# Editing a nanobody against a bacterial molybdopterin synthase sulfur carrier subunit

Target sequence: MEIRVEFFGIPRQRAGQSAAAISLTAPATLATLLGELGQQFPGLEGECIERGALRPGYLASIDGDRFVSDPSEIIADGNSVLILSAEAGG

Starting nanobody: QVQLQESGGGLVQAGGSLRLSCAAAGRTDGIDVMGWFRQAPGKEREFVGTMILEDGTTYYADSVKGRFIISRDNAKNTVYLQMNSLKPEDTAVYYCAAIELDRTGRLLYAYWGQGTQVTVSS

Backbone model:
Amino acid sequence: MEIRVEFFGIPRQRAGQSAAAISLTAPATLATLLGELGQQFPGLEGECIERGALRPGYLASIDGDRFVSDPSEIIADGNSVLILSAEAGG
Amino acid sequence: QVQLQESGGGLVQAGGSLRLSCAAAGRTDGIDVMGWFRQAPGKEREFVGTMILEDGTTYYADSVKGRFIISRDNAKNTVYLQMNSLKPEDTAVYYCAAIELDRTGRLLYAYWGQGTQVTVSS
Repeated sequence: MEIRVEFFGIPRQRAGQSAAAISLTAPATLATLLGELGQQFPGLEGECIERGALRPGYLASIDGDRFVSDPSEIIADGNSVLILSAEAGG
Repeated sequence: QVQLQESGGGLVQAGGSLRLSCAAAGRTDGIDVMGWFRQAPGKEREFVGTMILEDGTTYYADSVKGRFIISRDNAKNTVYLQMNSLKPEDTAVYYCAAIELDRTGRLLYAYWGQGTQVTVSS
């Protein structure tokens, strides 16, 4: 399955790009996606992501229509996931 | 416990401007982030921009950066979206969102408005 991820704010700066397409083996969860993002974009690890979880001050939204925090939230093929700053940088 | 009401939508000619308002009512003292999303017919809802209310820091989608400005009126618990240089592809229902964080900075609650229609004619 393939997931489109968009980065905004500090996550965008740390990823070094505005978006990515992430391939995952179904079934996948938010934690699975975040773990893969930390591997592909090491700049996210430690600031935005820690071991498959968002660090405090960051948000995830699925398909732009809900915000999620549960690491077990199911991610479906074709979903878009936004990774956003919720606190000011610095 | 928070109700959001968008207003200011309507029909506008390409190149024109509109200002959307999002008024927050109810228990609003815990809101940390307010933002704008939009959804065109047949498309997923897409991010437009957010404001971190404590210090006014804003972030924007690339498609609107430089054209849209988020501002606030603290006295009215209202956040605005000033939309300039409007294009037909900006046609969508615009939704306001509000986010409460817990003390550690993690998502506690998310609230959505009902949306306001913006139509940009060519």

The site was a largely hydrophobic face of the target, formed by strand residues Phe8, Leu59, Phe67, Leu82 and Leu84 and bordered by loops carrying Pro56, Gly57, Ala86 and Glu87. The nanobody covered it with its CDRs and several framework residues.

All structures and binding outcomes here were computed, and none was measured. Numbering runs sequentially along each chain, not by an antibody scheme. Edits were always made to the nanobody, and each design was compared with the incumbent, the best design up to then.

## L101N

Leu101 in CDR3 packed against the target's Ala86 and Glu87. With asparagine there, the design fell far behind in the prediction. No reliable pose emerged, perhaps because a polar amide replaced the nonpolar surface covering that loop.

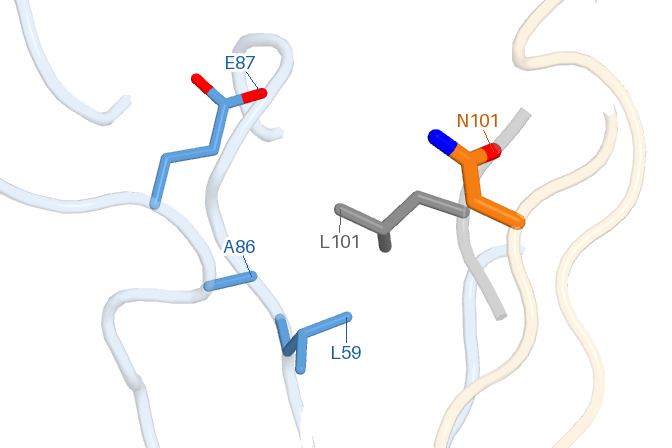
L101N near the target's Leu59, Ala86 and Glu87, overlaid on the earlier pose, with the old side chain gray, the new one orange and target residues blue. These views use one predicted model apiece and draw its polar contacts as dashes; some don't hold up in repeat predictions, and the text doesn't count them.

## Y59T and L107H

Tyr59 in CDR2 lay on the target's Gly9 and Ser85, while Leu107 in CDR3 touched its Leu59, Phe67, Val68 and Ser69. The edited nanobody was much less likely to bind, by the model, and could not be placed confidently. Either edit could have been responsible, though histidine seemed poorly suited to so hydrophobic a patch.

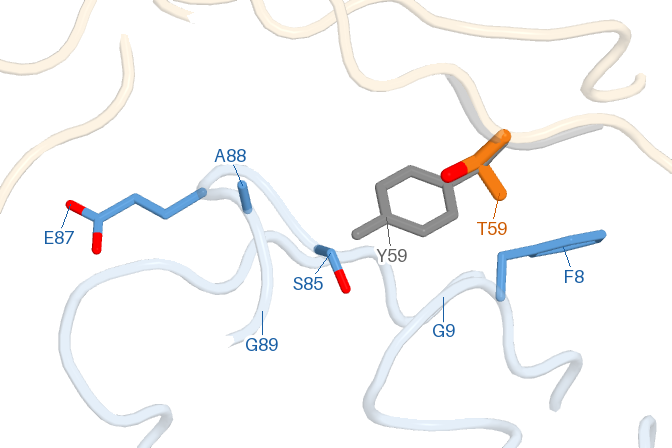
Y59T on the earlier pose, near the target's Phe8, Gly9 and Ser85.

## D55A and I99V

Asp55 in CDR2 only grazed the target's Ala88, and Ile99 in CDR3 rested on its Leu59 and Phe67. The modelled interaction got much stronger, and this design became the incumbent.

Ala55 and Val99 kept the same partners. Elsewhere, the nanobody's Glu44 gained a salt bridge to the target's Arg4, and its Ile52 lost contact with Ala88. Removing a negative charge near the target's Glu87 loop may have helped, or valine may have fitted more easily, but the contacts did not single out either edit.

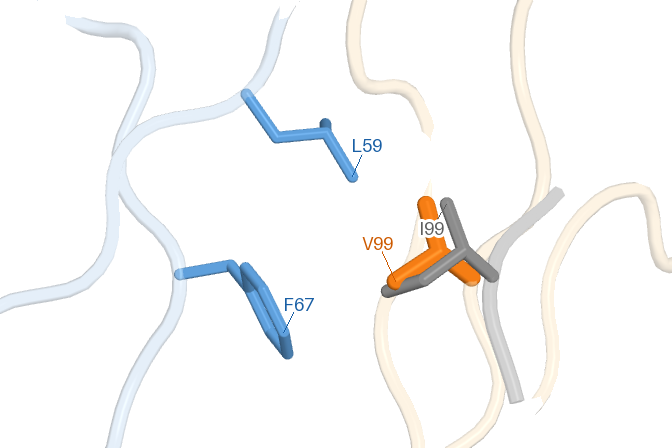
I99V beside the target's Leu59 and Phe67.

## I52S and G105Y

Ile52 in CDR2 lay along the target's Ser85, Ala86 and Glu87. Gly105 in CDR3 made a backbone-to-backbone hydrogen bond with the target's Gly57. The pair came out far behind in the prediction.

Tyr105 kept that bond and reached Pro56, but Ser52 merely brushed Glu87 and Ala88. The nanobody's Glu44 salt bridge and its Leu101 contact with Glu87 also disappeared. Lost packing at 52 was a plausible cause, though tyrosine could have contributed.

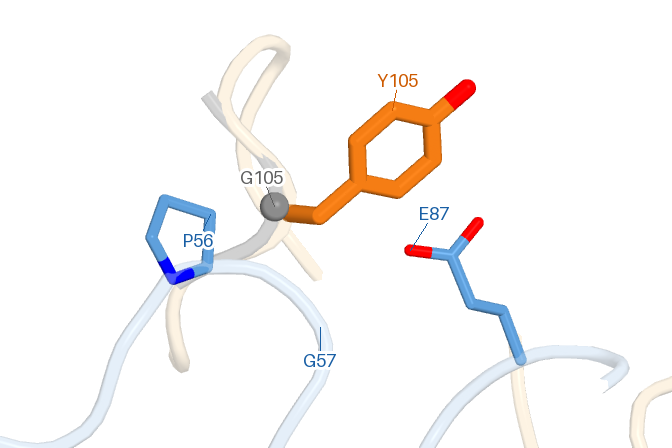
G105Y with the target's Pro56, Gly57 and Glu87.

## G105R

Gly105, bonded to the target's Gly57 through its backbone, was next changed alone. The modelled interaction got stronger, making this the incumbent.

Arg105 preserved the bond, packed against the target's Pro56 and Glu87, and formed a salt bridge with Glu87. Its long, positively charged side chain apparently linked the two target loops, outweighing the contact that the nanobody's Leu101 lost with Glu87.

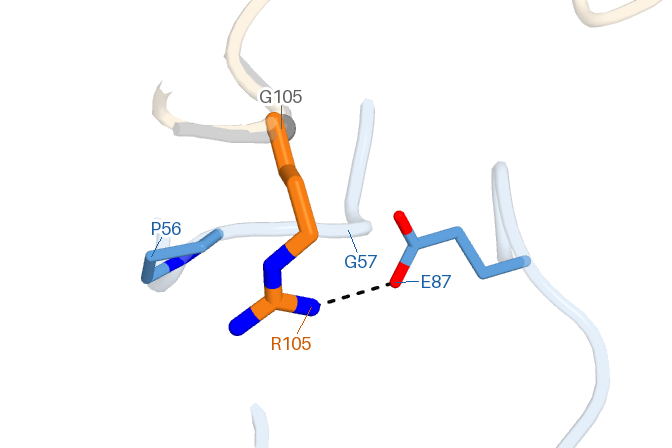
G105R with the target's Pro56, Gly57 and Glu87.

## R106L

The neighboring Arg106 leaned on the target's Pro56. Leucine in its place left the nanobody much less likely to bind, by the model.

Leu106 made only a glancing contact with Ser69, and CDR3 rearranged. Its Arg103 formed a salt bridge with the target's Glu87 and its Leu108 reached Phe67, while Arg105 lost the Gly57 bond and its packing on Pro56 and Glu87. Arg106 therefore seemed to help hold the loop in position.

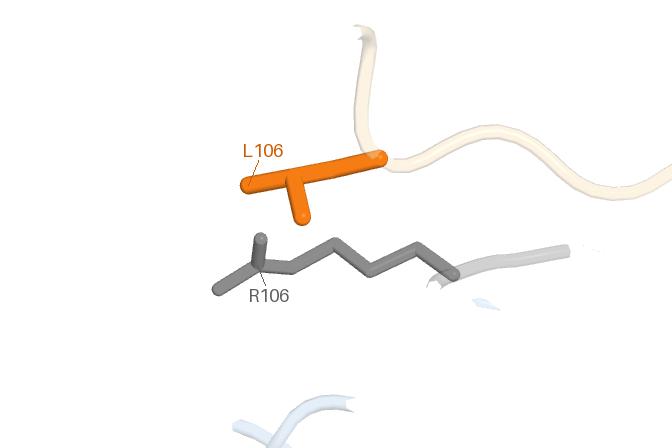
R106L, with the old binder overlaid on the new pose and no target residue near enough to draw.

## V99A and A110G

In CDR3, Val99 contacted the target's Leu59 and Phe67, and Ala110 also touched Phe67. Trimming both made the modelled interaction much weaker, with no dependable pose. Together the edits probably uncovered part of the phenylalanine ring, and glycine may also have loosened the loop.

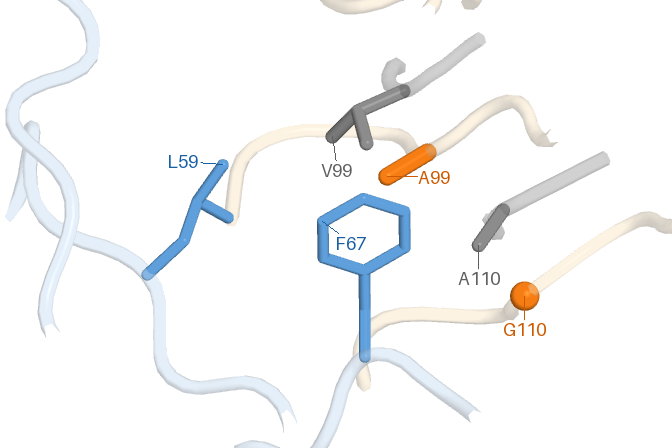
V99A and A110G near the target's Leu59 and Phe67.

## Y59L and R106G

These edits replaced Tyr59, which sat on the target's Gly9 and Ser85, and Arg106, which sat on its Pro56. The design finished far behind in the prediction and lacked a confident pose. Losing Arg106 again was a reasonable suspect, but the effect of leucine at 59 could not be separated.

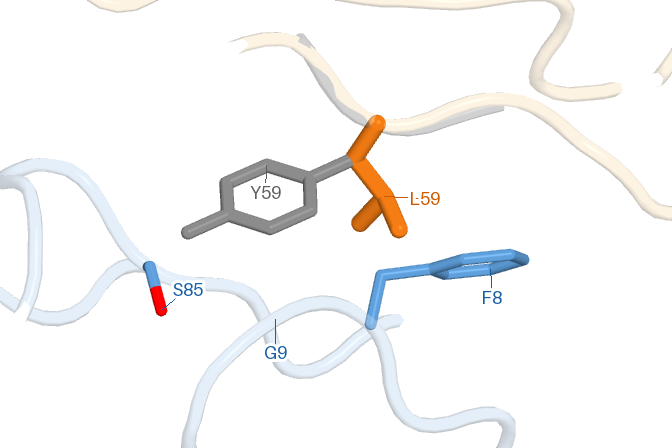
Y59L on the earlier pose, beside the target's Phe8, Gly9 and Ser85.

## V33W and Y59I

Val33 in CDR1 touched only the target's Ala86, and Tyr59 still lay on its Gly9 and Ser85. This design came out ahead in the prediction, and both edits were carried forward.

Trp33 spread across the target's Leu59, Phe67 and Ala86 and hydrogen-bonded to the backbone of Ser85. Ile59 packed on Phe8 and Gly9, and the nanobody's Leu101 regained Glu87. The indole plausibly filled space that valine had left open, while isoleucine offered a nonpolar partner to Phe8. Neither edit was tested alone.

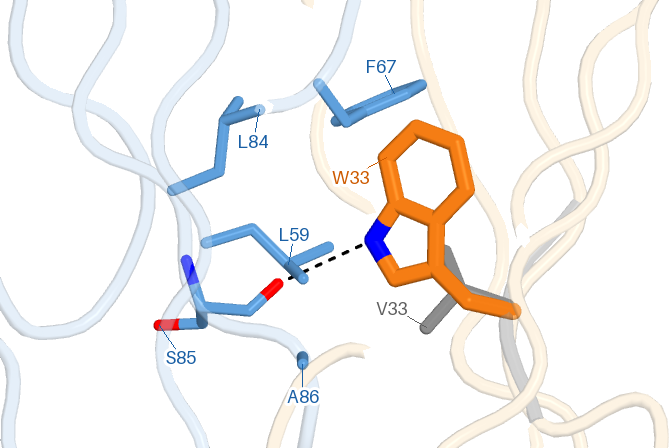
V33W among the target's Leu59, Phe67, Leu84, Ser85 and Ala86.

## I59R

The nanobody's Ile59, resting on the target's Phe8 and Gly9, became arginine. By the model, binding was much less likely, and no trustworthy pose was found. A long, charged side chain probably suited this nonpolar spot poorly.

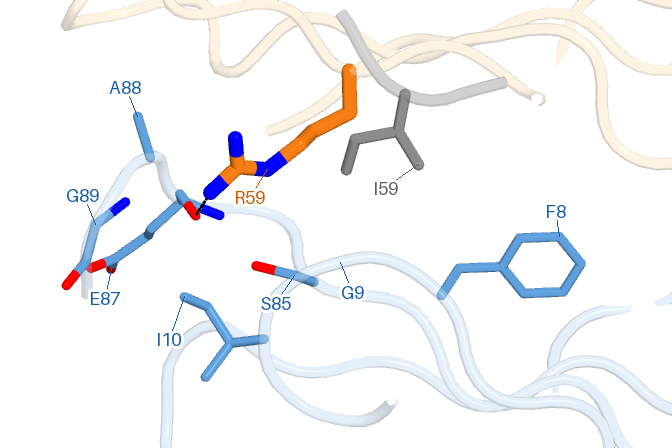
I59R near the target's Phe8, Gly9 and Ile10.

## L107P

Leu107 spanned the target's Leu59, Phe67, Val68 and Ser69. With proline, the modelled interaction got much weaker. Pro107 reached only Leu59, and other contacts loosened, including the nanobody's Phe37 on Leu82 and its Leu101 on Ala86. Proline likely lacked leucine's reach and constrained the CDR3 backbone.

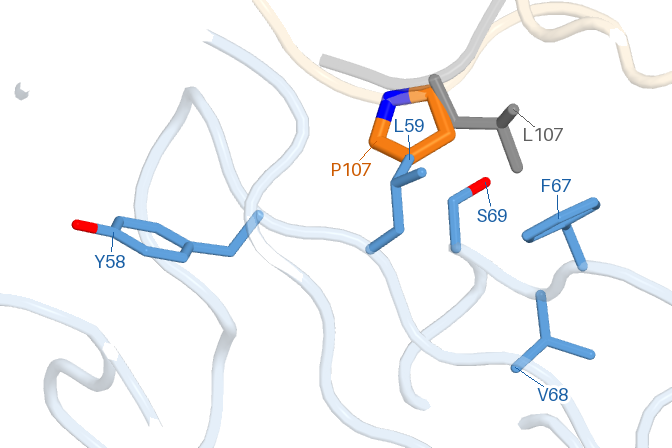
L107P beside the target's Leu59, Phe67, Val68 and Ser69.

## T57Y and L107F

Thr57 in CDR2 scarcely met the target's Ala88, while Leu107 occupied the patch around its Phe67. Making both aromatic put the design far behind in the prediction.

Tyr57 packed on Ala88, but Phe107 only skimmed Ser69. The nanobody's Arg105 lost its Gly57 bond, and both Arg105 and Leu101 stopped packing on Glu87. The ring at 107 may have been too bulky for leucine's place, although tyrosine's role was unresolved.

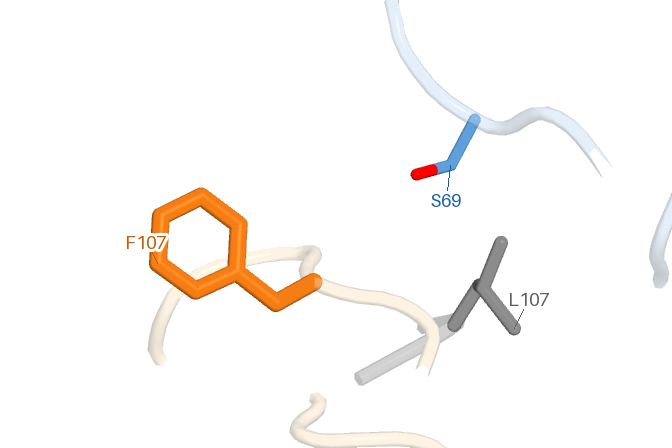
L107F near the target's Ser69, with the old binder overlaid on the new pose.

## A97Y and V99W

Ala97, at the base of CDR3, sat just within reach of the target's Phe67, and Val99 packed on its Leu59 and Phe67. The enlarged pair was much less likely to bind, by the model, and gave no convincing pose. Two large rings probably overcrowded a patch already covered by the nanobody's Trp33.

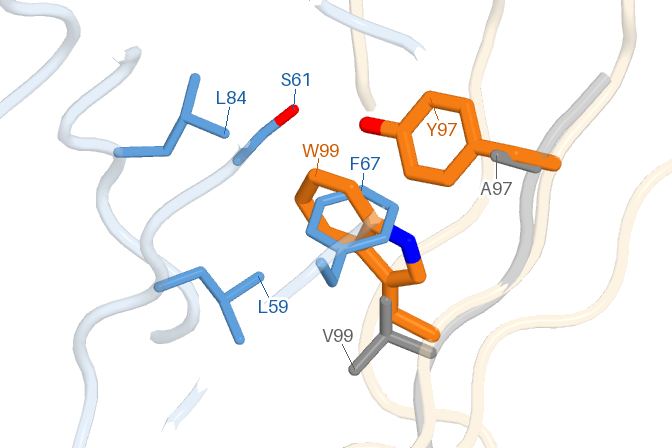
A97Y and V99W on the earlier pose, near the target's Leu59, Ser61, Phe67 and Leu84.

## A97S and R105M

Ala97 lightly touched the target's Phe67, and Arg105 engaged its Pro56, Gly57 and Glu87. After these edits the modelled interaction was much weaker.

Ser97 still grazed Phe67. Met105 retained Pro56 and the backbone bond, but neither it nor the nanobody's Leu101 packed on Glu87. The missing salt bridge offered the clearest explanation, though a hydroxyl at 97 may also have been costly.

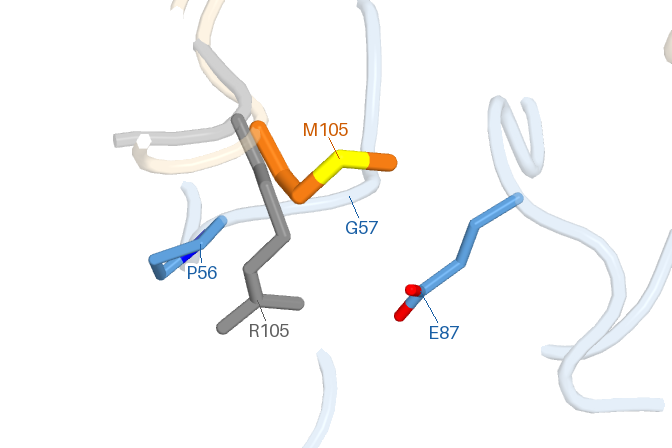
R105M with the target's Pro56, Gly57 and Glu87.

## A97Q

Ala97, at the margin of the target's Phe67, was changed alone to glutamine. The design came out far behind in the prediction. The nanobody adopted a different pose, with Gln97 loosely near the target's Ala86, Glu87 and Ala88. The original arrangement perhaps had no room for a longer polar side chain.

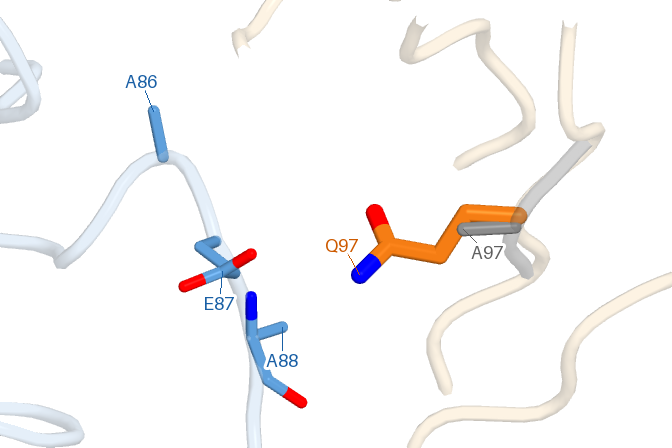
A97Q near the target's Ala86, Glu87 and Ala88, with the old binder overlaid on the new pose.

## V99S and L107V

Val99 and Leu107 shared the target's Leu59 and Phe67, with Leu107 extending to Val68 and Ser69. The model judged this design much less likely to bind and settled on no clear pose. Making one side chain polar and shortening the other presumably stripped too much hydrophobic cover.

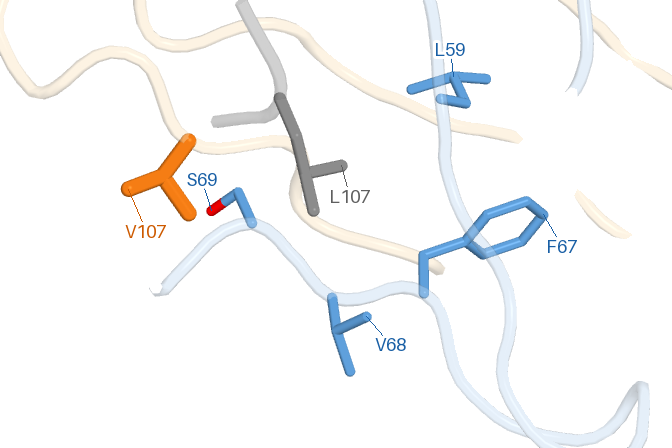
L107V on the earlier pose, beside the target's Leu59, Phe67, Val68 and Ser69.

## L101F and R105K

Leu101 touched the target's Ala86 and Glu87, while Arg105 held its Pro56, Gly57 and Glu87. The modelled interaction got weaker.

Phe101 packed on Leu59 and Ala86, and Lys105 kept only the backbone bond, so neither engaged Glu87. Positive charge alone seemed insufficient at 105, although the new ring could also have disturbed the salt bridge.

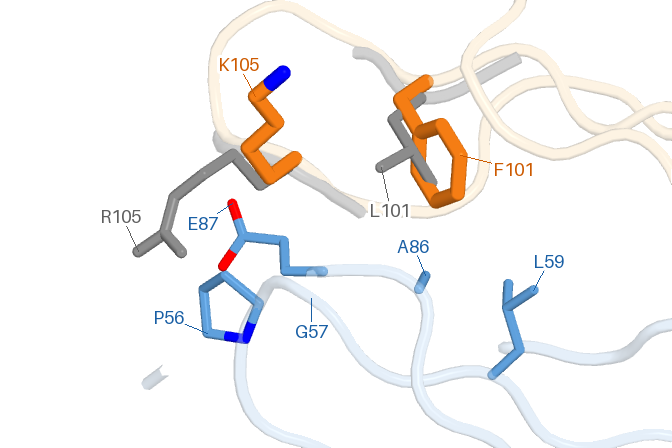
L101F and R105K with the target's Pro56, Gly57, Leu59, Ala86 and Glu87.

## What the predictions favored

The best design carried V33W, D55A, Y59I, I99V and G105R. It came out far ahead of the start in the prediction, with a confidently modelled interface.

Final nanobody: QVQLQESGGGLVQAGGSLRLSCAAAGRTDGIDWMGWFRQAPGKEREFVGTMILEAGTTIYADSVKGRFIISRDNAKNTVYLQMNSLKPEDTAVYYCAAVELDRTRRLLYAYWGQGTQVTVSS

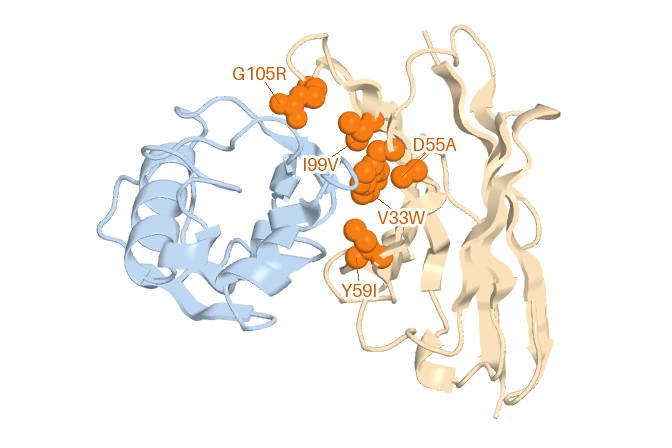
The whole final complex, with the target pale blue, the nanobody pale orange and side chains that differ from the start as orange spheres.

The predictions favored close hydrophobic cover of the target's Leu59 and Phe67, supplied by the nanobody's Trp33, Val99 and Leu107, with Ala110 and Trp112 also on Phe67. Framework Phe37 and Phe47 extended that cover to the target's Leu82, Leu84 and Phe8. Branched nonpolar side chains suited the edges, with Ile59 on the target's Phe8, and Ile52 and Leu101 along its Ala86 and Glu87.

Charge was favored at the rim. The nanobody's Arg105 paired with Glu87 while bonding to the Gly57 backbone, its Arg106 packed on Pro56 and bonded to the Leu54 backbone, and its Asp62 paired with Arg12.

Though many edits were tested only in pairs, the predictions argued against polar residues at nanobody positions 52, 59 and 101, anything larger than alanine at 97, much smaller or larger residues at 99, and replacing Leu107, Arg105 or Arg106.